# Reading a minibinder interface, one side chain at a time

Our starting design is a 65-residue, three-helix minibinder, and its target is a bacterial protein containing a TetR family transcriptional regulator C-terminal domain. All structures and binding outcomes here are computed estimates, and none has been measured.

Target sequence: LFLAAFDAYRQQRTTDMQRVLEQEPARPAIEAFFHLLMGDLDTPALGCMSINQAVEMAPHDPEIRERVLTDFHRIEEALTRTIKRGQQSGSLTSPRSPRELARLLVLAYPGLQVMARAGYARTDLDDRLRLVLVNLDGGNQAH

Starting binder: DDDDDDDEEEEYAMALFEEFMRLLERVEDNGGDEESLQALLDFVASMSPEEALFLYLFMMYAANQ

Here is the predicted structure of the unmutated complex.
């Protein structure tokens, strides 16, 4: 049954992301989170199938939409806590809202992957990611 | 193919995606300056949770093609 397999995948993936984001220090935790976010690690075929079906079904199926919205909120909150922790410790120097930074990062990273598939060089993609992640280290830009 | 009831949603999602990508490209073009980063941040902060989710799913699907 699709929903049962979907729920198992969602729960494992969300739990793994939360666990990684709770680690110290905050910056390596955020980098590890982005590694998991792309879903390319141990089970890319299974993960890709579940995500592709969620994307096709969520606009039309309230049960799917509510599940993915719940996961998105959970991950955004976890990333928010990790960013806030880094700001409070001084390891992340940006003064920007941790919730807004979390949303920016969750959207920007897959956006950069879309650009890579459209044929942009990997070096340019890495530079763009670095520029977005500089928001976490706002001290030098403030200077 | 009878997906005609979601044409407006797909057009709206494409508009969100295009604006997000334009703002992201602007960040690179300006070297990550404060104004470009703030404009991108303002845009993502203006989205409802459902809009942000739809953009996220759209990009994750496209990234896995």
């Amino acid at each position: 049954l699709f929903l049962a397999a979907f729920d198992a995948y969602r729960q494992q993936r969300t739990t793994d992301m939360q666990r990684v984001l709770e680690q110290e220090p905050a910056r390596p935790a955020i980098e590890a989170f982005f590694h998991l976010l792309m879903g390319d690690l141990d089970t890319p075929a299974l993960g890709c199938m579940s995500i592709n079906q969620a994307v096709e079904m969520a606009p039309h199926d309230p049960e799917i939409r509510e599940r993915v919205l719940t996961d998105f909120h959970r991950i955004e909150e976890a990333l928010t806590r990790t960013i806030k922790r880094g700001q409070q410790s001084g390891s992340l120097t940006s003064p920007r809202s941790p919730r807004e930074l979390a949303r920016l990062l969750v959207l920007a990273y897959p956006g950069l992957q879309v650009m890579a598939r459209a044929g942009y060089a990997r070096t340019d993609l890495d530079d763009r990611l670095r520029l977005v992640l500089v928001n976490l280290d706002g001290g030098n830009q403030a200077h | 193919d009878d997906d005609d009831d979601d044409d407006e949603e797909e057009e709206y999602a494409m508009a969100l995606f295009e604006e997000f990508m334009r703002l992201l490209e602007r960040v690179e073009d300006n070297g990550g300056d404060e104004e470009s980063l703030q404009a991108l941040l303002d845009f993502v902060a203006s989205m409802s949770p459902e809009e942000a989710l739809f953009l996220y799913l759209f990009m994750m699907y496209a990234a896995n093609q």

All three binder helices meet the target, largely through nonpolar side chains. Helix 1 lies along target Leu107 to Met115 and reaches Arg128 and Leu131. Helix 2 covers target Leu104 and its neighbours, while helix 3 rests against target Phe72, Leu107 and Pro110. Each variant mutates the running best, initially this design, and is compared with it.

## 1. V27I

Binder Val27, in helix 1, only grazes target Leu131. V27I appears, in the prediction, to improve binding. Ile27 packs against both Leu131 and Val132 of the target, so its extra carbon probably fills space that valine leaves open, although contacts also shift elsewhere. This variant becomes the running best.

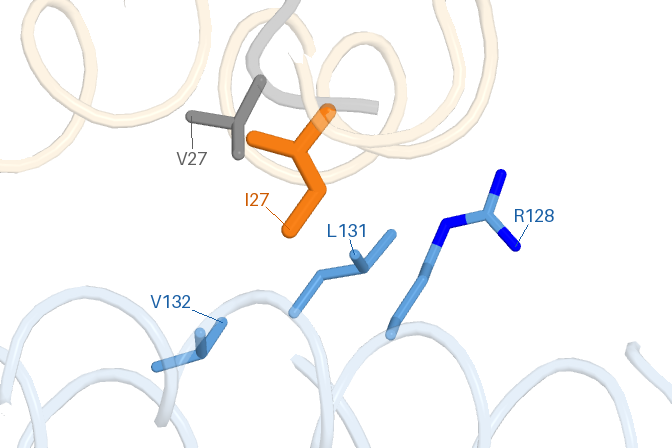
V27I beside target Arg128, Leu131 and Val132, with the old side chain gray, the new one orange and target residues blue. Only one of the repeated predictions is pictured each time, with dashes for its possible hydrogen bonds; the text goes by what most predictions agree on, which may be fewer bonds.

## 2. Q38N+M60F

Binder Gln38, in helix 2, brushes target Gln141, and Met60, in helix 3, lies against target Val55 and Pro110. The computed verdict on Q38N+M60F is essentially unchanged binding. Asn38 makes only glancing contact with target Arg96, and Phe60 keeps methionine's partners. The ring seems to fit without adding anything, and neither mutation is kept.

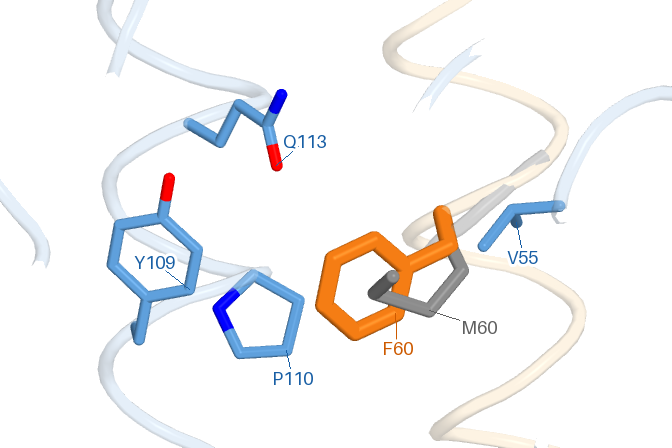
M60F with target Val55, Tyr109, Pro110 and Gln113.

## 3. E28K

Binder Glu28, in helix 1, touches target Leu131 and forms a salt bridge with Arg128, but also sits near the target's negatively charged Asp124 and Asp127. If the binder undergoes E28K, its complex with the target is predicted to form more readily.

Lys28 forms salt bridges with both aspartates and still packs against Arg128 and Leu131. Turning repulsion into attraction probably outweighs the lost bridge: judge a charge by its whole neighbourhood. E28K joins V27I in the running best.

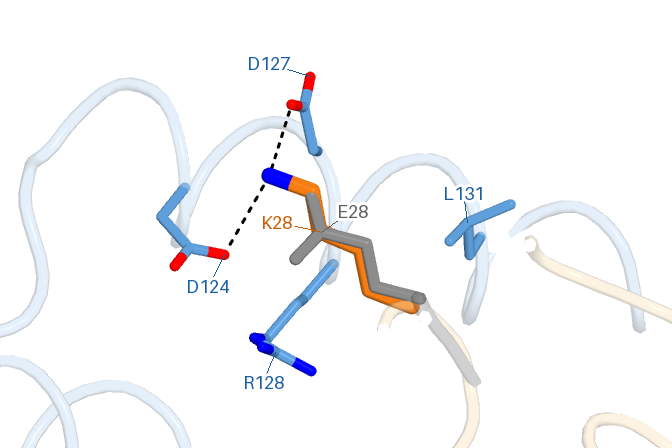
E28K among target Asp124, Asp127, Arg128 and Leu131.

## 4. L24I

Binder Leu24, in helix 1, rests on target Gly111 and Met115 and has a backbone hydrogen bond involving target Arg128. The L24I form of the binder is expected to grip the target far less tightly.

Ile24 contacts target Arg128 and Val132 instead. Nearby, binder Met21 loses target Val114, and binder Glu25 loses its hydrogen bond to target Tyr120. Isoleucine matches leucine in size but branches closer to the backbone, which may change how the helix seats. Leu24 stays.

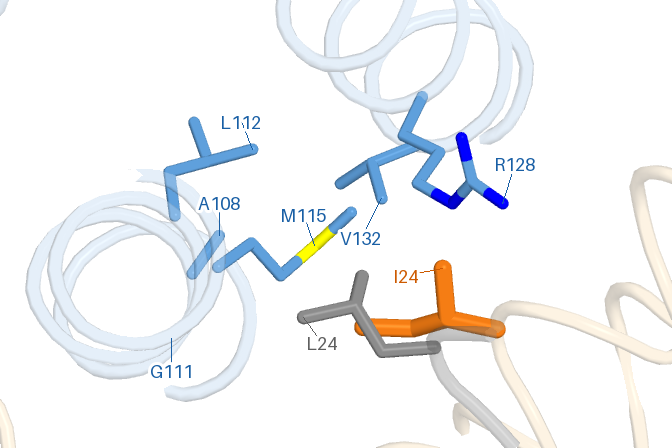
L24I with target Gly111, Met115, Arg128 and Val132.

## 5. K28R+L53V

Binder Lys28 pairs with target Asp124 and Asp127, while Leu53, in helix 3, touches target Leu69, Phe72 and His73. The predicted effect of K28R+L53V on binding is negative. Arg28 keeps both salt bridges but brings its charge close to target Arg128, and the shorter Val53 no longer reaches His73. Either could be responsible, and both are dropped.

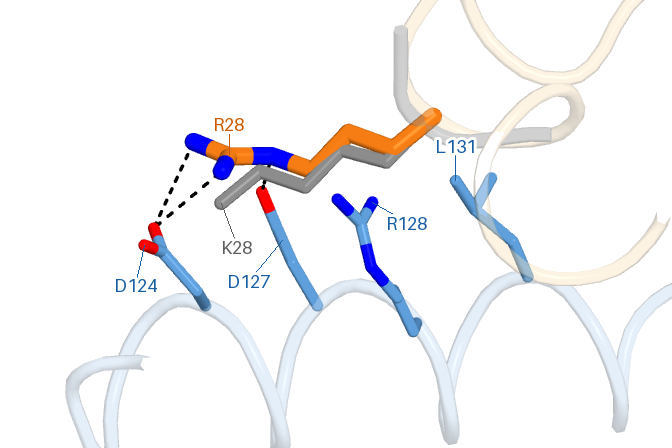
K28R among target Asp124, Asp127, Arg128 and Leu131.

## 6. L41P

Binder Leu41, in helix 2, nestles among target Arg96, Leu101, Leu104 and Asn135. The model says L41P greatly weakens the interface. No reliable bound arrangement emerges, so we have no new contacts to inspect. Proline lacks leucine's reach and cannot donate the backbone hydrogen bond a helix needs, so it probably harms both packing and fold. We keep Leu41.

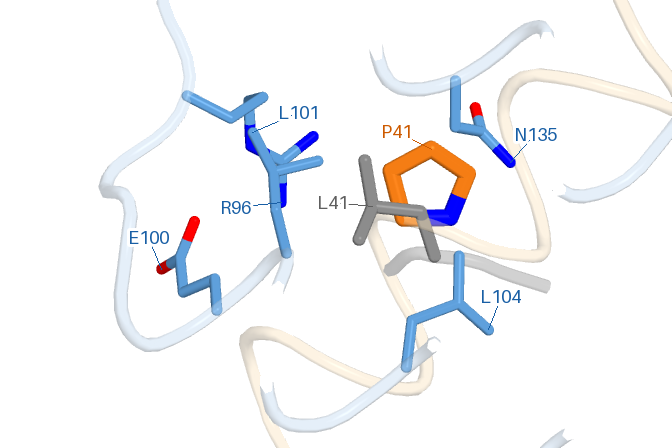
L41P overlaid on the earlier design's pose, with target Arg96, Leu101, Leu104 and Asn135.

## 7. L53H+Y56F

In helix 3, binder Leu53 touches target Leu69, Phe72 and His73, and Tyr56 lies against target Val68, Phe72, Leu107 and Pro110. L53H+Y56F appears to improve predicted binding.

His53 retains leucine's partners and adds a hydrogen bond to target His73. Phe56 keeps tyrosine's contacts while shedding a hydroxyl, which may suit these nonpolar surroundings. Both explanations are plausible, but neither mutation is tested alone, so the credit belongs to the pair. Both enter the running best.

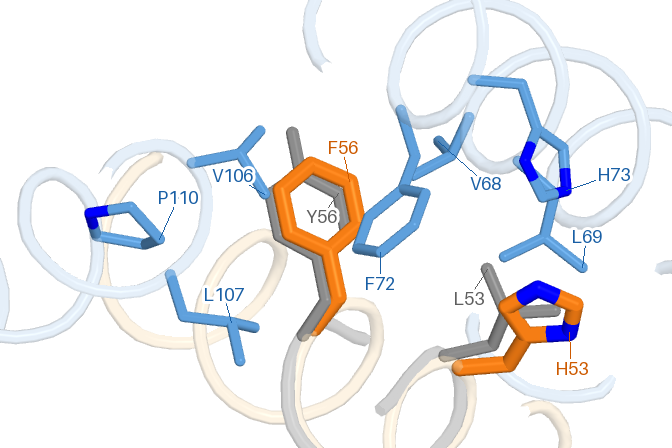
L53H+Y56F with target Val68, Leu69, Phe72, His73, Leu107 and Pro110.

## 8. M21E

Binder Met21, in helix 1, covers target Gly111, Val114 and Met115. The modelled verdict on M21E is sharply reduced binding, and the complex can no longer be placed with confidence. Glutamate would press a charge against a nonpolar patch, probably giving up water with little compensation. Met21 remains.

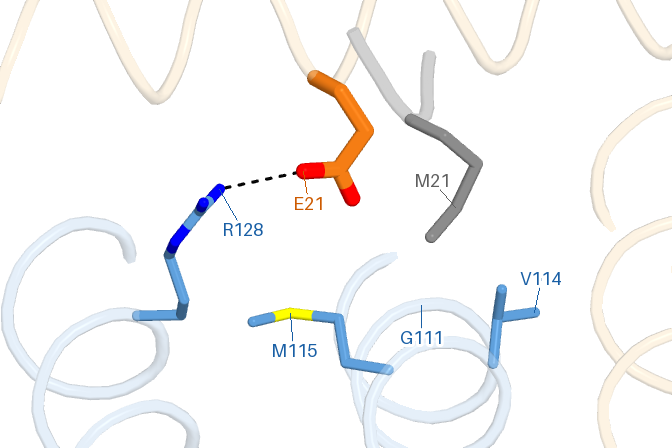
M21E near target Gly111, Val114, Met115 and Arg128.

## 9. L37K

Binder Leu37, in helix 2, packs against target Leu131 and Val134, with a backbone hydrogen bond involving target Asn135. If the binder undergoes L37K, the complex is expected to form much less readily.

Lys37 touches Val134 and Asn135 and hydrogen-bonds to the backbone of target Asp137, but loses Leu131. Binder Met21 and Leu24 also slip off target Gly111. The new polar contact apparently cannot make up for the disturbed packing, and the mutation is discarded.

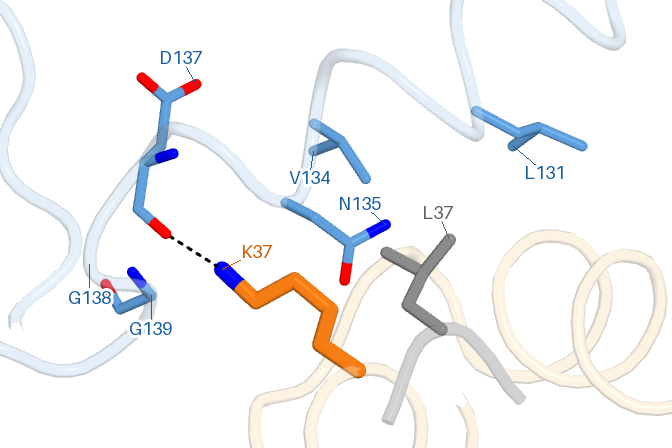
L37K with target Leu131, Val134, Asn135 and Asp137.

## 10. L24I

This mutation returns, now in a binder carrying His53 and Phe56, where Leu24 still rests on target Gly111 and Met115. The L24I form is predicted to grip the target less tightly, though the drop is milder than before. Ile24 again shifts to target Arg128 and Val132, and binder Glu25 again loses target Tyr120. The repeated pattern supports a preference for leucine's shape, and Leu24 is retained.

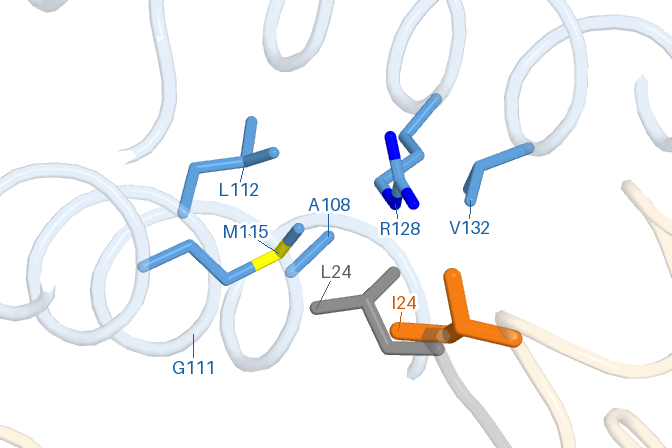
L24I amid target Ala108, Gly111, Leu112, Met115, Arg128 and Val132.

## 11. L57F

Binder Leu57, in helix 3, contacts target Arg65, Val68 and Leu69. The computed effect of L57F on binding is roughly neutral. Phe57 leaves those partners for target Ala58 and Pro59, apparently trading one patch for another of similar value. The running best is unchanged.

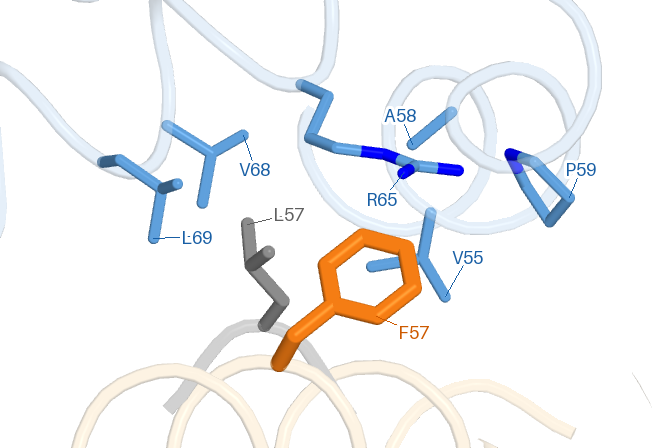
L57F with target Ala58, Pro59, Arg65, Val68 and Leu69.

## 12. L24V+L41Y

Binder Leu24 sits on target Gly111 and Met115, and Leu41 sits among target Arg96, Leu101, Leu104 and Asn135. The model says L24V+L41Y severely weakens the interface, and it finds no trustworthy docking arrangement. Valine shares isoleucine's early branching and is shorter, while tyrosine may crowd the space that leucine fills. We cannot separate their effects, and neither is carried forward.

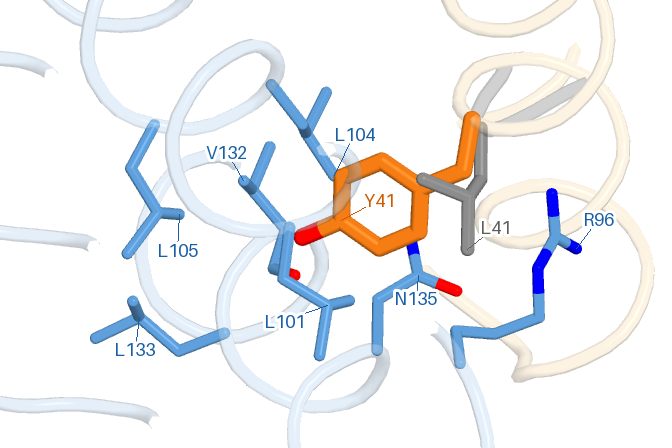
L41Y overlaid on the earlier design's pose, with target Arg96, Leu101, Leu104 and Asn135.

## 13. M14K

Binder Met14, in helix 1, has no consistent contact with the target. M14K appears to have no real effect on predicted binding. Lys14 finds no lasting partner either, which probably explains why a charge is tolerated here. The running best keeps methionine.

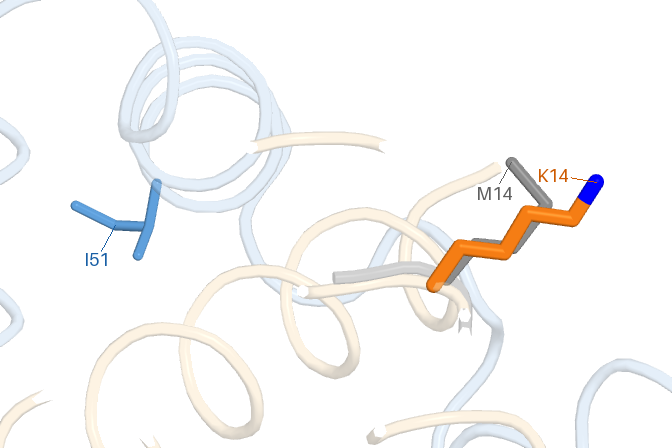
M14K shown with target Ile51.

## 14. F17W

Binder Phe17, in helix 1, leans on target Val114. The predicted verdict on F17W is greatly reduced binding, with no dependable structure for the complex. Tryptophan's larger double ring may not fit between the helix and the target, though there are no contacts to confirm this. Phe17 stays.

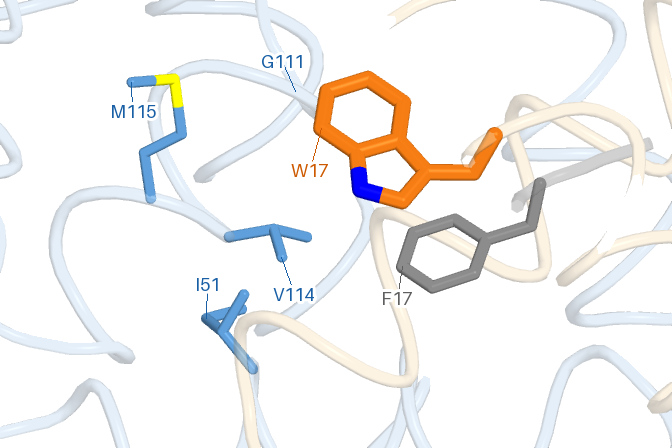
F17W with target Ile51, Gly111, Val114 and Met115.

## 15. L37Y

We return to binder Leu37, which lies against target Leu131 and Val134. If the binder undergoes L37Y, the complex is predicted to form far less readily, and its geometry becomes uncertain. Tyrosine and lysine both extend farther than leucine and have polar tips, suggesting that this site prefers a compact nonpolar side chain. Leucine is kept.

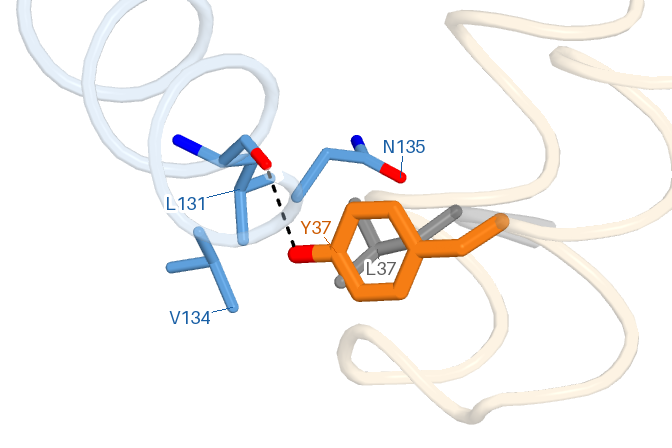
L37Y beside target Leu131, Val134 and Asn135.

## 16. P49N+F58Y

In helix 3, binder Pro49 only skims target Arg103, and Phe58 makes no persistent target contact. The P49N+F58Y form of the binder is expected to grip the target about as tightly. Asn49 gains a hydrogen bond to Arg103, while Tyr58 remains unengaged. The added bond brings no evident benefit, perhaps because water serves arginine equally well. Neither mutation is adopted.

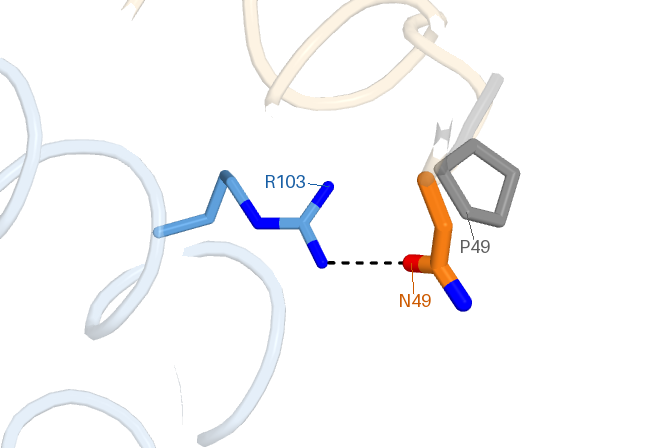
P49N beside target Arg103.

## What the target wants

The best design overall is variant 7, carrying V27I+E28K+L53H+Y56F. Its interface is modelled with confidence, and its predicted binding is far better than that of the starting design.

Final binder: DDDDDDDEEEEYAMALFEEFMRLLERIKDNGGDEESLQALLDFVASMSPEEAHFLFLFMMYAANQ

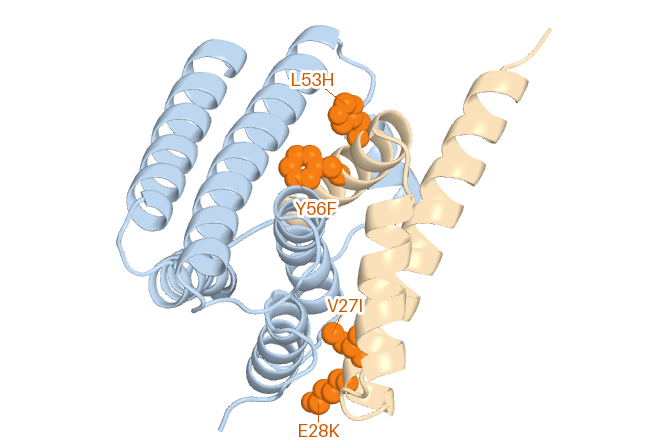
The whole final complex, with the target pale blue, the binder pale orange and side chains that differ from the start as orange spheres.

The predictions favor a closely fitted nonpolar core. Binder Phe17, Met21 and Leu24 cover the target's Gly111, Val114 and Met115 patch, Ile27 and Leu37 meet target Leu131, and Leu41 sits against target Leu101 and Leu104. Around that core, they favor lysine at binder position 28, facing target Asp124 and Asp127. They also favor His53 and Phe56 as a pair, the former hydrogen-bonding to target His73 and the latter filling the nonpolar surface around target Phe72.

At binder positions 14, 38, 49, 57, 58 and 60, the replacements tried make little predicted difference. The predictions argue against extra bulk at 17, a negative charge at 21, branching near the backbone at 24, long polar-tipped side chains at 37 and proline at 41.